# Shaping a nanobody against a ribonuclease P protein

The starting design is a nanobody modelled against the ribonuclease P protein component from unclassified Nitrosomonadales. It sits across a helix near the target's N-terminus and reaches onto the neighbouring strands.

Target sequence: MLREDGFDHVVHAENIADKYFKIFFVRNGRKNARLGIIAGKRTLPGAVQRNRVKRAIREAFRQHRIKAQQIDLVVMVRCADSTAAKSEELKTLFSRVEDRCANL

Starting nanobody: QVQLVESGGGLVQAGGSLRLSCAASESLSNLREMGWFRQAPGPEREFVATINLRNGVLYYRNSVKGRFTISRDNAKNTVYLQMNNMKPEDTAVYYCAARRPSPSLEGLLYKYWGQGTQVTVSS

Here is the predicted structure of the unmutated complex.
Amino acid sequence: MLREDGFDHVVHAENIADKYFKIFFVRNGRKNARLGIIAGKRTLPGAVQRNRVKRAIREAFRQHRIKAQQIDLVVMVRCADSTAAKSEELKTLFSRVEDRCANL
Amino acid sequence: QVQLVESGGGLVQAGGSLRLSCAASESLSNLREMGWFRQAPGPEREFVATINLRNGVLYYRNSVKGRFTISRDNAKNTVYLQMNNMKPEDTAVYYCAARRPSPSLEGLLYKYWGQGTQVTVSS
Repeated sequence: MLREDGFDHVVHAENIADKYFKIFFVRNGRKNARLGIIAGKRTLPGAVQRNRVKRAIREAFRQHRIKAQQIDLVVMVRCADSTAAKSEELKTLFSRVEDRCANL
Repeated sequence: QVQLVESGGGLVQAGGSLRLSCAASESLSNLREMGWFRQAPGPEREFVATINLRNGVLYYRNSVKGRFTISRDNAKNTVYLQMNNMKPEDTAVYYCAARRPSPSLEGLLYKYWGQGTQVTVSS
């Protein structure tokens, strides 16, 4: 089973975006959130740069209360200058996802 | 690199039907997923319908469910979009898109695109 198979349904769902990131999201039936990250070579040709942004996204996710929500997420990197630490942008986007999913 | 060629676009009256075809330059067995996206005036292409060519799972945009049907013909390396009960909001350039299997989540990106075919629904 390819890792992408676990997130196919997410990339066919609703999304929000800013200049740096696009986040696809959908409610899940699990206890906690799941995170996938797309940092494509077309956007970020250098492997060091891709690893840096992935670590930043994982850390922002780990620090945000969204990690405990019943949401599957895929974060897609949109532009090269996202390699700078964008923790406030990520926090804001995660909060927006949380707000969109709070419709109970 | 797989080449995708769309056909079947055109002008149709509201309530009418069109069938789009997308021929791939290689066997569909080499691809993970194919489908259709559309772009009306505006900045982004929107997902319409896709088929996972490995397990047969179908995805539809909510606004087209029950009206559009995606299907395939492996012998012709072709994927189809049957569009019924068409509405003016379906007016767009329709693009065929494909992606390959990948061990990374980068494989969720659609990397192969056709040139697009115009679909216009008049009221």

Residues are numbered sequentially along each chain, not by an antibody scheme. Every structure and every shift in binding described here comes from computation, and none has been checked by experiment.

The target helix presents an acidic face made of E4, D5 and D8, which the binder meets with R32 from CDR1 and R99 from CDR3. Farther along, binder residues E33, F47, T50 and Y59 gather around target H12. The binder's CDR3 also lays L105, L108 and L109 against a largely nonpolar patch between helix and strands, which includes target F7, V11 and I38.

## The helix face and the patch beside it

Trial 1 combines Y59R in CDR2 with S102Q in CDR3, and predicted binding is weaker. In the starting design, binder Y59 rests against target H9 and H12, while S102 has a backbone hydrogen bond with target E4. The variant cannot be placed reliably, and neither change can be blamed alone.

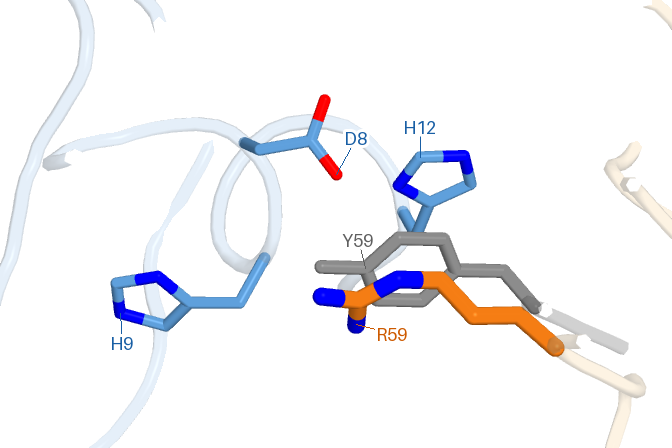
Y59R is shown near target D8, H9 and H12, with the old side chain gray, the new one orange and target residues blue. The close-ups each come from a single predicted structure, whose polar contacts are dashed; some don't hold up in repeat predictions, and the text doesn't count them.

Trial 2 makes R32H in CDR1, which is predicted to be harmless but no improvement. The arginine's salt bridges to target E4 and D5 give way to hydrogen bonds with E4, D5 and D8, and binder N52 gains a hydrogen bond to target D8. These polar contacts seem to compensate for the lost salt bridges. The starting design remains the current lead.

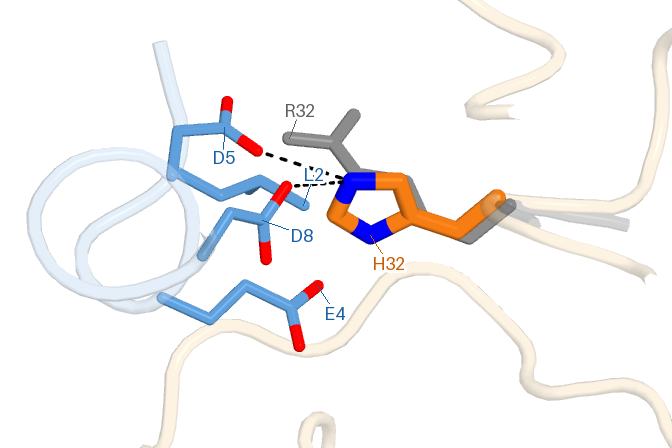
R32H is shown beside target L2, E4, D5 and D8.

In trial 3, P103V and L109F alter CDR3, and predicted affinity decreases sharply. Binder P103 only grazes target L2 and R3, whereas L109 lies against target I38 and M76. A phenyl ring may crowd the strands, or losing proline may loosen the loop, but there is no dependable model to decide between these explanations.

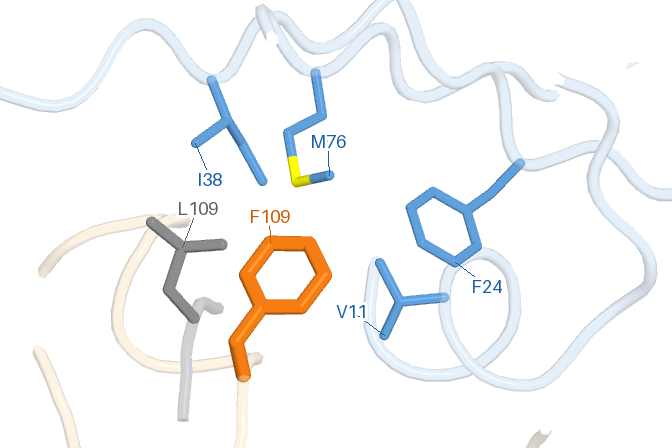
L109F is shown among target V11, F24, I38 and M76.

Trial 4 pairs L105I with L108I and is predicted to be harmful. Binder L105 normally contacts target R3, E4, F7 and G36, and binder L108 contacts target E4, D8, V11 and I38. The new contacts are uncertain. Isoleucine matches leucine in size but branches closer to the backbone, so shape probably matters at one or both sites.

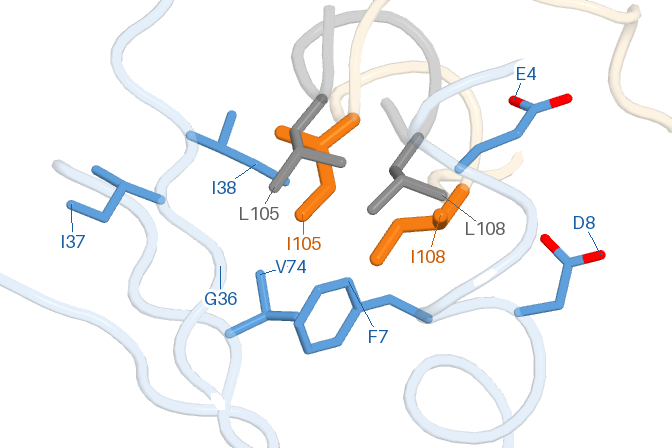
L105I and L108I are shown with target E4, F7, D8, G36 and I38.

With Y59P and L105V in trial 5, predicted binding is much weaker. The binder gives up the ring that covers target H9 and H12 and shortens the side chain that reaches target F7. Proline may also distort the CDR2 backbone, although no convincing complex emerges to show this.

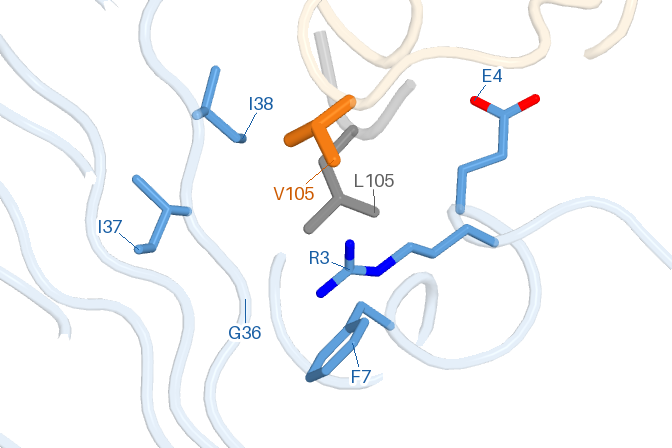
L105V is laid onto the earlier design's pose, near target R3, E4, F7 and G36.

Trial 6 introduces P101I and L105T, and predicted affinity decreases greatly. Binder P101 has only glancing contact with target L2 and E4, but it may help hold CDR3 in shape. Threonine at binder position 105 is shorter and more polar than leucine, plausibly a poor partner for target F7. The variant's position on the target is unresolved.

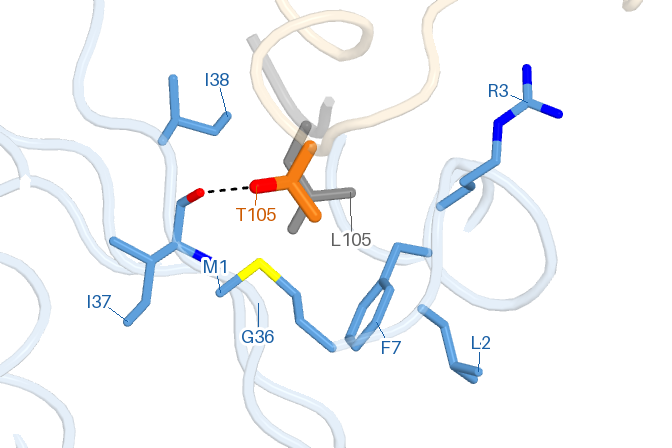
L105T is shown near target R3, F7, G36 and I38.

Trial 7 tests R32I alone, a change predicted to be very harmful. Isoleucine cannot reproduce the salt bridges to target E4 and D5, and no reliable binding arrangement is found. Since histidine is tolerated here, the position appears to need a polar partner for these acids, though not necessarily arginine.

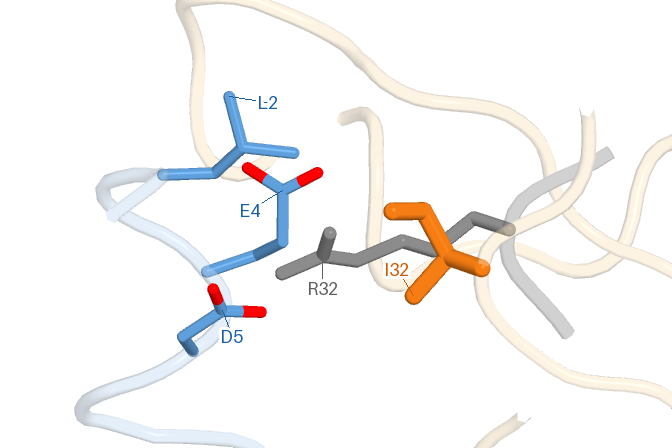
R32I is shown beside target L2, E4 and D5.

## CDR3 and the edges of the interface

Trial 8 makes L108F in the starting design, and predicted binding is stronger. Phenylalanine keeps the leucine's contacts with target E4, D8, V11 and I38 and also reaches F7, suggesting that the larger, flat side chain fills this space better. Nearby, binder E106 shifts from target G40 and K41 to I38 and the backbone of A39, and binder Y59 gains contact with target D8. This variant becomes the current lead.

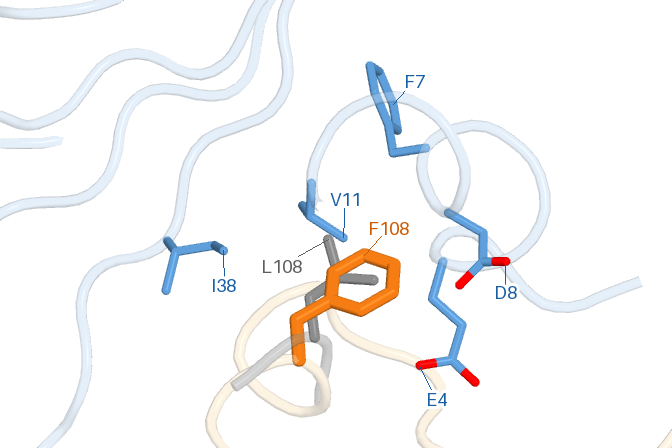
L108F is shown among target E4, F7, D8, V11 and I38.

In trial 9, R99K causes a large decrease in predicted affinity. The binder's arginine forms salt bridges with target E4 and D8, whereas lysine merely brushes E4. Both residues are positive, so the likely difference is arginine's longer reach and broad guanidinium group, which can span neighbouring carboxylates.

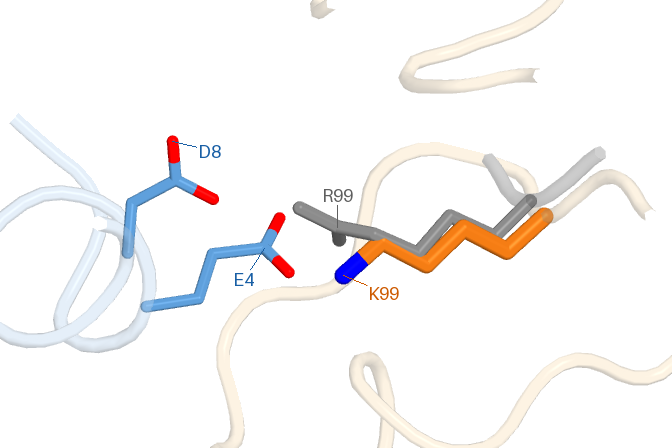
R99K is shown with target E4 and D8.

Trial 10 combines N52H with F108H, and predicted binding is far weaker. Binder N52 in CDR2 is scarcely in contact with target D8, while F108 nestles against target F7, V11 and I38. A polar imidazole may suit those neighbours poorly, but the complex is too uncertain to confirm this, and N52H could contribute.

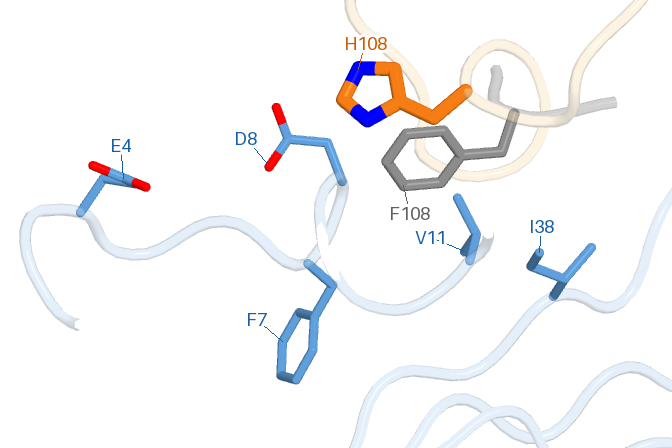
F108H is shown among target E4, F7, D8, V11 and I38.

Trial 11, Y110F, leaves predicted affinity essentially unchanged. Neither ring at this CDR3 position makes lasting contact with the target. Elsewhere, binder T50 and S102 lose their hydrogen bonds to target H12 and E4, respectively, and binder Y59 loses contact with target H9. Not every modelled contact, it seems, is essential. The change is not carried forward.

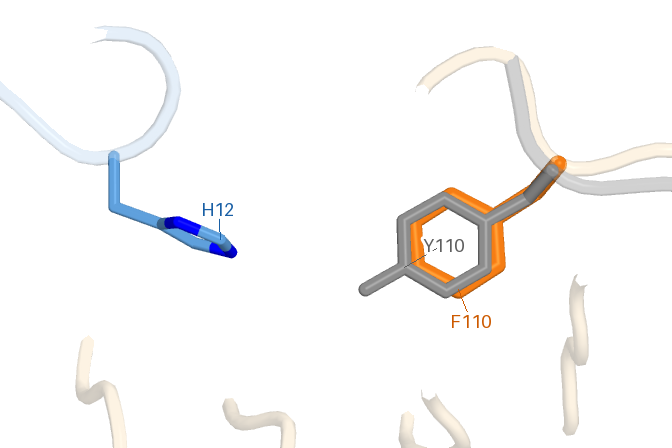
Y110F is shown with target H12.

Trial 12 brings together L28I in CDR1 and N55T in CDR2, and predicted affinity increases. Neither position steadily touches the target before or after, although binder N52 gains a hydrogen bond to target D8. The loops may settle differently, but the contacts do not establish a cause or show which change matters. Both join L108F in the current lead.

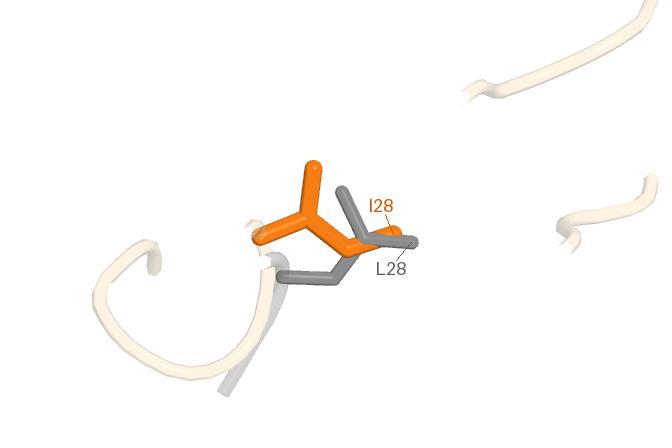
L28I is shown with no target residue close enough to be drawn.

## CDR2 along the helix

In trial 13, T50I and F108W together are predicted to be very harmful. Isoleucine lacks the hydroxyl with which binder T50 can hydrogen-bond to target H12. Tryptophan may be too bulky for the space that binder F108 occupies between target F7, V11 and I38. Without a trustworthy structure, either explanation remains possible.

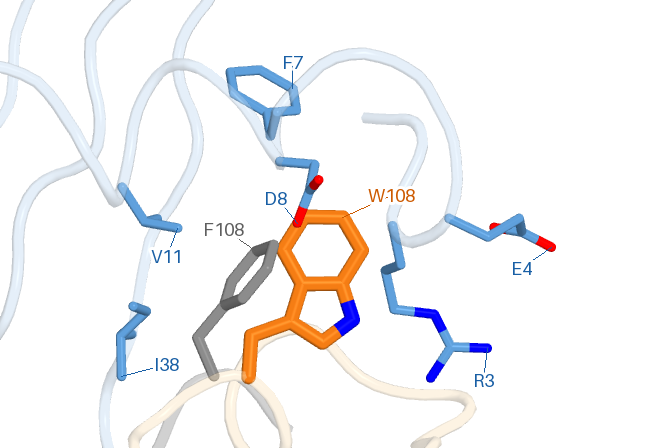
F108W is shown near target E4, F7, D8, V11 and I38.

Trial 14 pairs Y59F with P101I, and predicted binding is much weaker. In the current lead, binder Y59 lies along target D8, H9 and H12 and hydrogen-bonds to D8. Phenylalanine preserves the packing but loses that bond. Binder I101 now leans on target L2, and framework E44 gains a salt bridge to target K22. These gains are apparently outweighed by loss of the hydroxyl, the proline's rigidity or both.

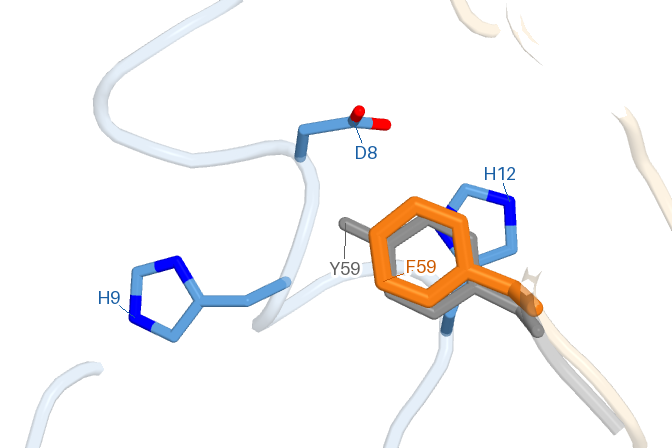
Y59F is shown beside target D8, H9 and H12.

Trial 15 makes Y59G alone, and predicted affinity decreases steeply. Glycine has no side chain to offer target D8, H9 and H12, and the variant finds no well-defined placement. This isolates binder position 59 as important, probably for the tyrosine's contacts, although added backbone flexibility could also play a part.

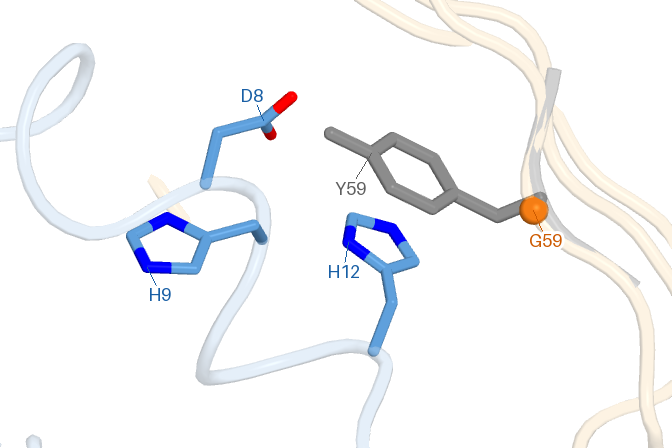
Y59G is laid onto the earlier design's pose, beside target D8, H9 and H12.

## CDR3 along the target strand

With E106R and G107N in trial 16, predicted binding is far weaker. In the current lead, binder E106 lies against target I38 and A39, hydrogen-bonds to the A39 backbone and forms a salt bridge with target K54. Arginine would bring like charge toward that lysine. Binder G107 hardly meets target E4, but replacing a glycine can strain a loop. Both explanations are tentative because the variant cannot be positioned with confidence.

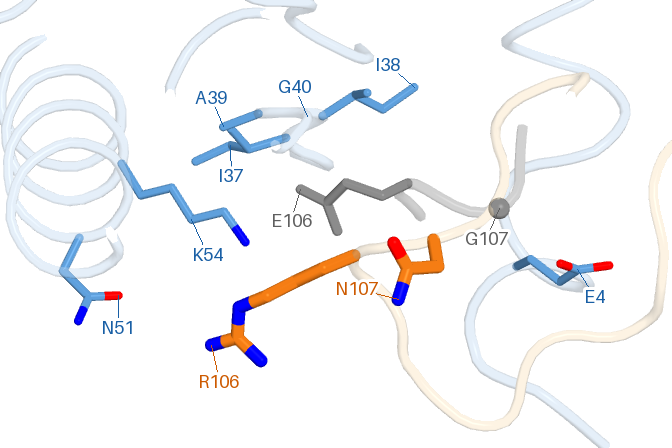
E106R and G107N are laid onto the earlier design's pose, near target E4, I38, A39 and K54.

Trial 17 combines P103Q with L105I and is predicted to be strongly harmful. Binder Q103 stays at the fringe, near target R3. Binder I105 keeps target F7 and G36 but trades R3, E4 and I37 for M1, I38 and V74. Binder E106 loses its packing against target I38 and its hydrogen bond to A39, and binder N52 loses its bond to target D8. A new salt bridge from binder E44 to target K22 does not appear to make up for this rearrangement.

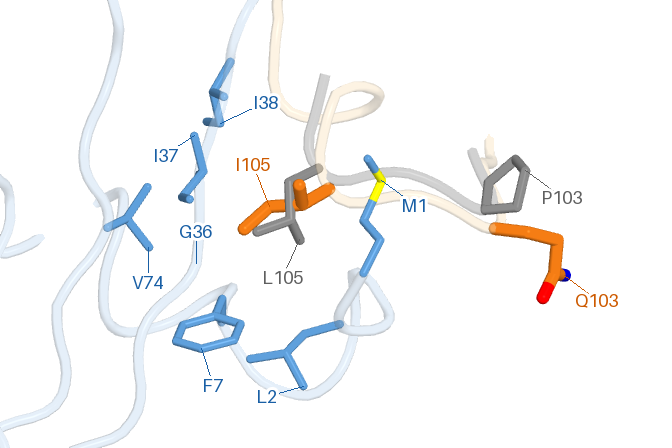
L105I and P103Q are shown with target M1, F7, G36, I38 and V74.

Trial 18 introduces N52K and E106D, and predicted affinity decreases greatly. Binder K52 forms a salt bridge with target D8 in place of a hydrogen bond. The shorter D106 keeps the bond to the target's A39 backbone but loses the K54 salt bridge and the packing against I38 and A39. Binder R54 also loses its salt bridge to target D5, and binder Y59 its contact with target H9. Reduced reach at position 106, disturbance of CDR2 or both may be responsible.

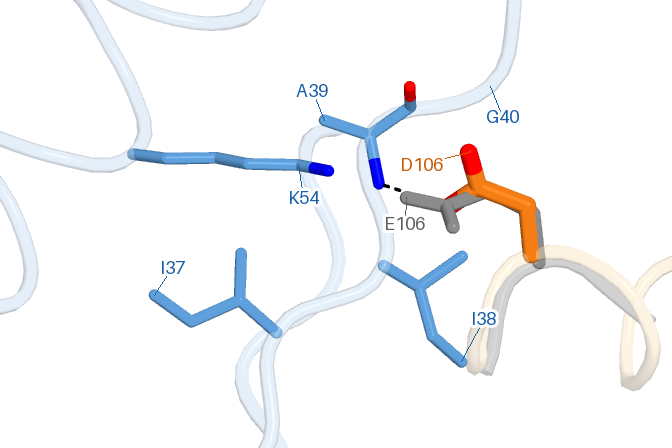
E106D is shown near target I38, A39, G40 and K54.

## The interface as a whole

The best design is the one from trial 12, carrying L28I, N55T and L108F. Its predicted binding is much stronger than that of the starting design, and its interface is modelled with confidence.

Final nanobody: QVQLVESGGGLVQAGGSLRLSCAASESISNLREMGWFRQAPGPEREFVATINLRTGVLYYRNSVKGRFTISRDNAKNTVYLQMNNMKPEDTAVYYCAARRPSPSLEGFLYKYWGQGTQVTVSS

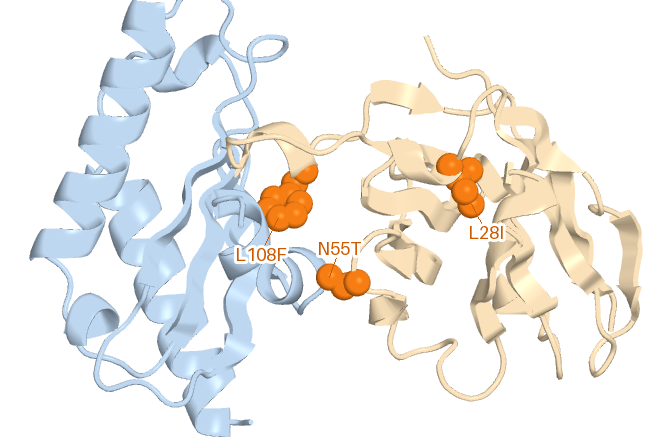
The final complex is shown with the target pale blue, the binder pale orange and the side chains that differ from the start as orange spheres.

Along the target's acidic helix, the predictions favor arginine at binder position 99, a polar partner such as arginine or histidine at 32, and tyrosine at 59 against target D8, H9 and H12. Lysine at 99, isoleucine at 32 and glycine at 59 are each predicted to be very harmful on their own.

At the nonpolar patch, the predictions favor phenylalanine at binder position 108, where it reaches target F7 as well as V11 and I38. Paired changes give less certain support for keeping the binder's leucines at 105 and 109, its prolines at 101 and 103, and a glutamate at 106 long enough to reach target K54. With the same caution, they argue against β-branched residues at 105 and histidine or tryptophan at 108. Binder I28 and T55 are favored as a pair, away from direct contact. Overall, the predictions favor polar groups that reach the helix's acids and closely fitted nonpolar side chains beside them, with shape and length mattering even when charge or hydrophobicity is preserved.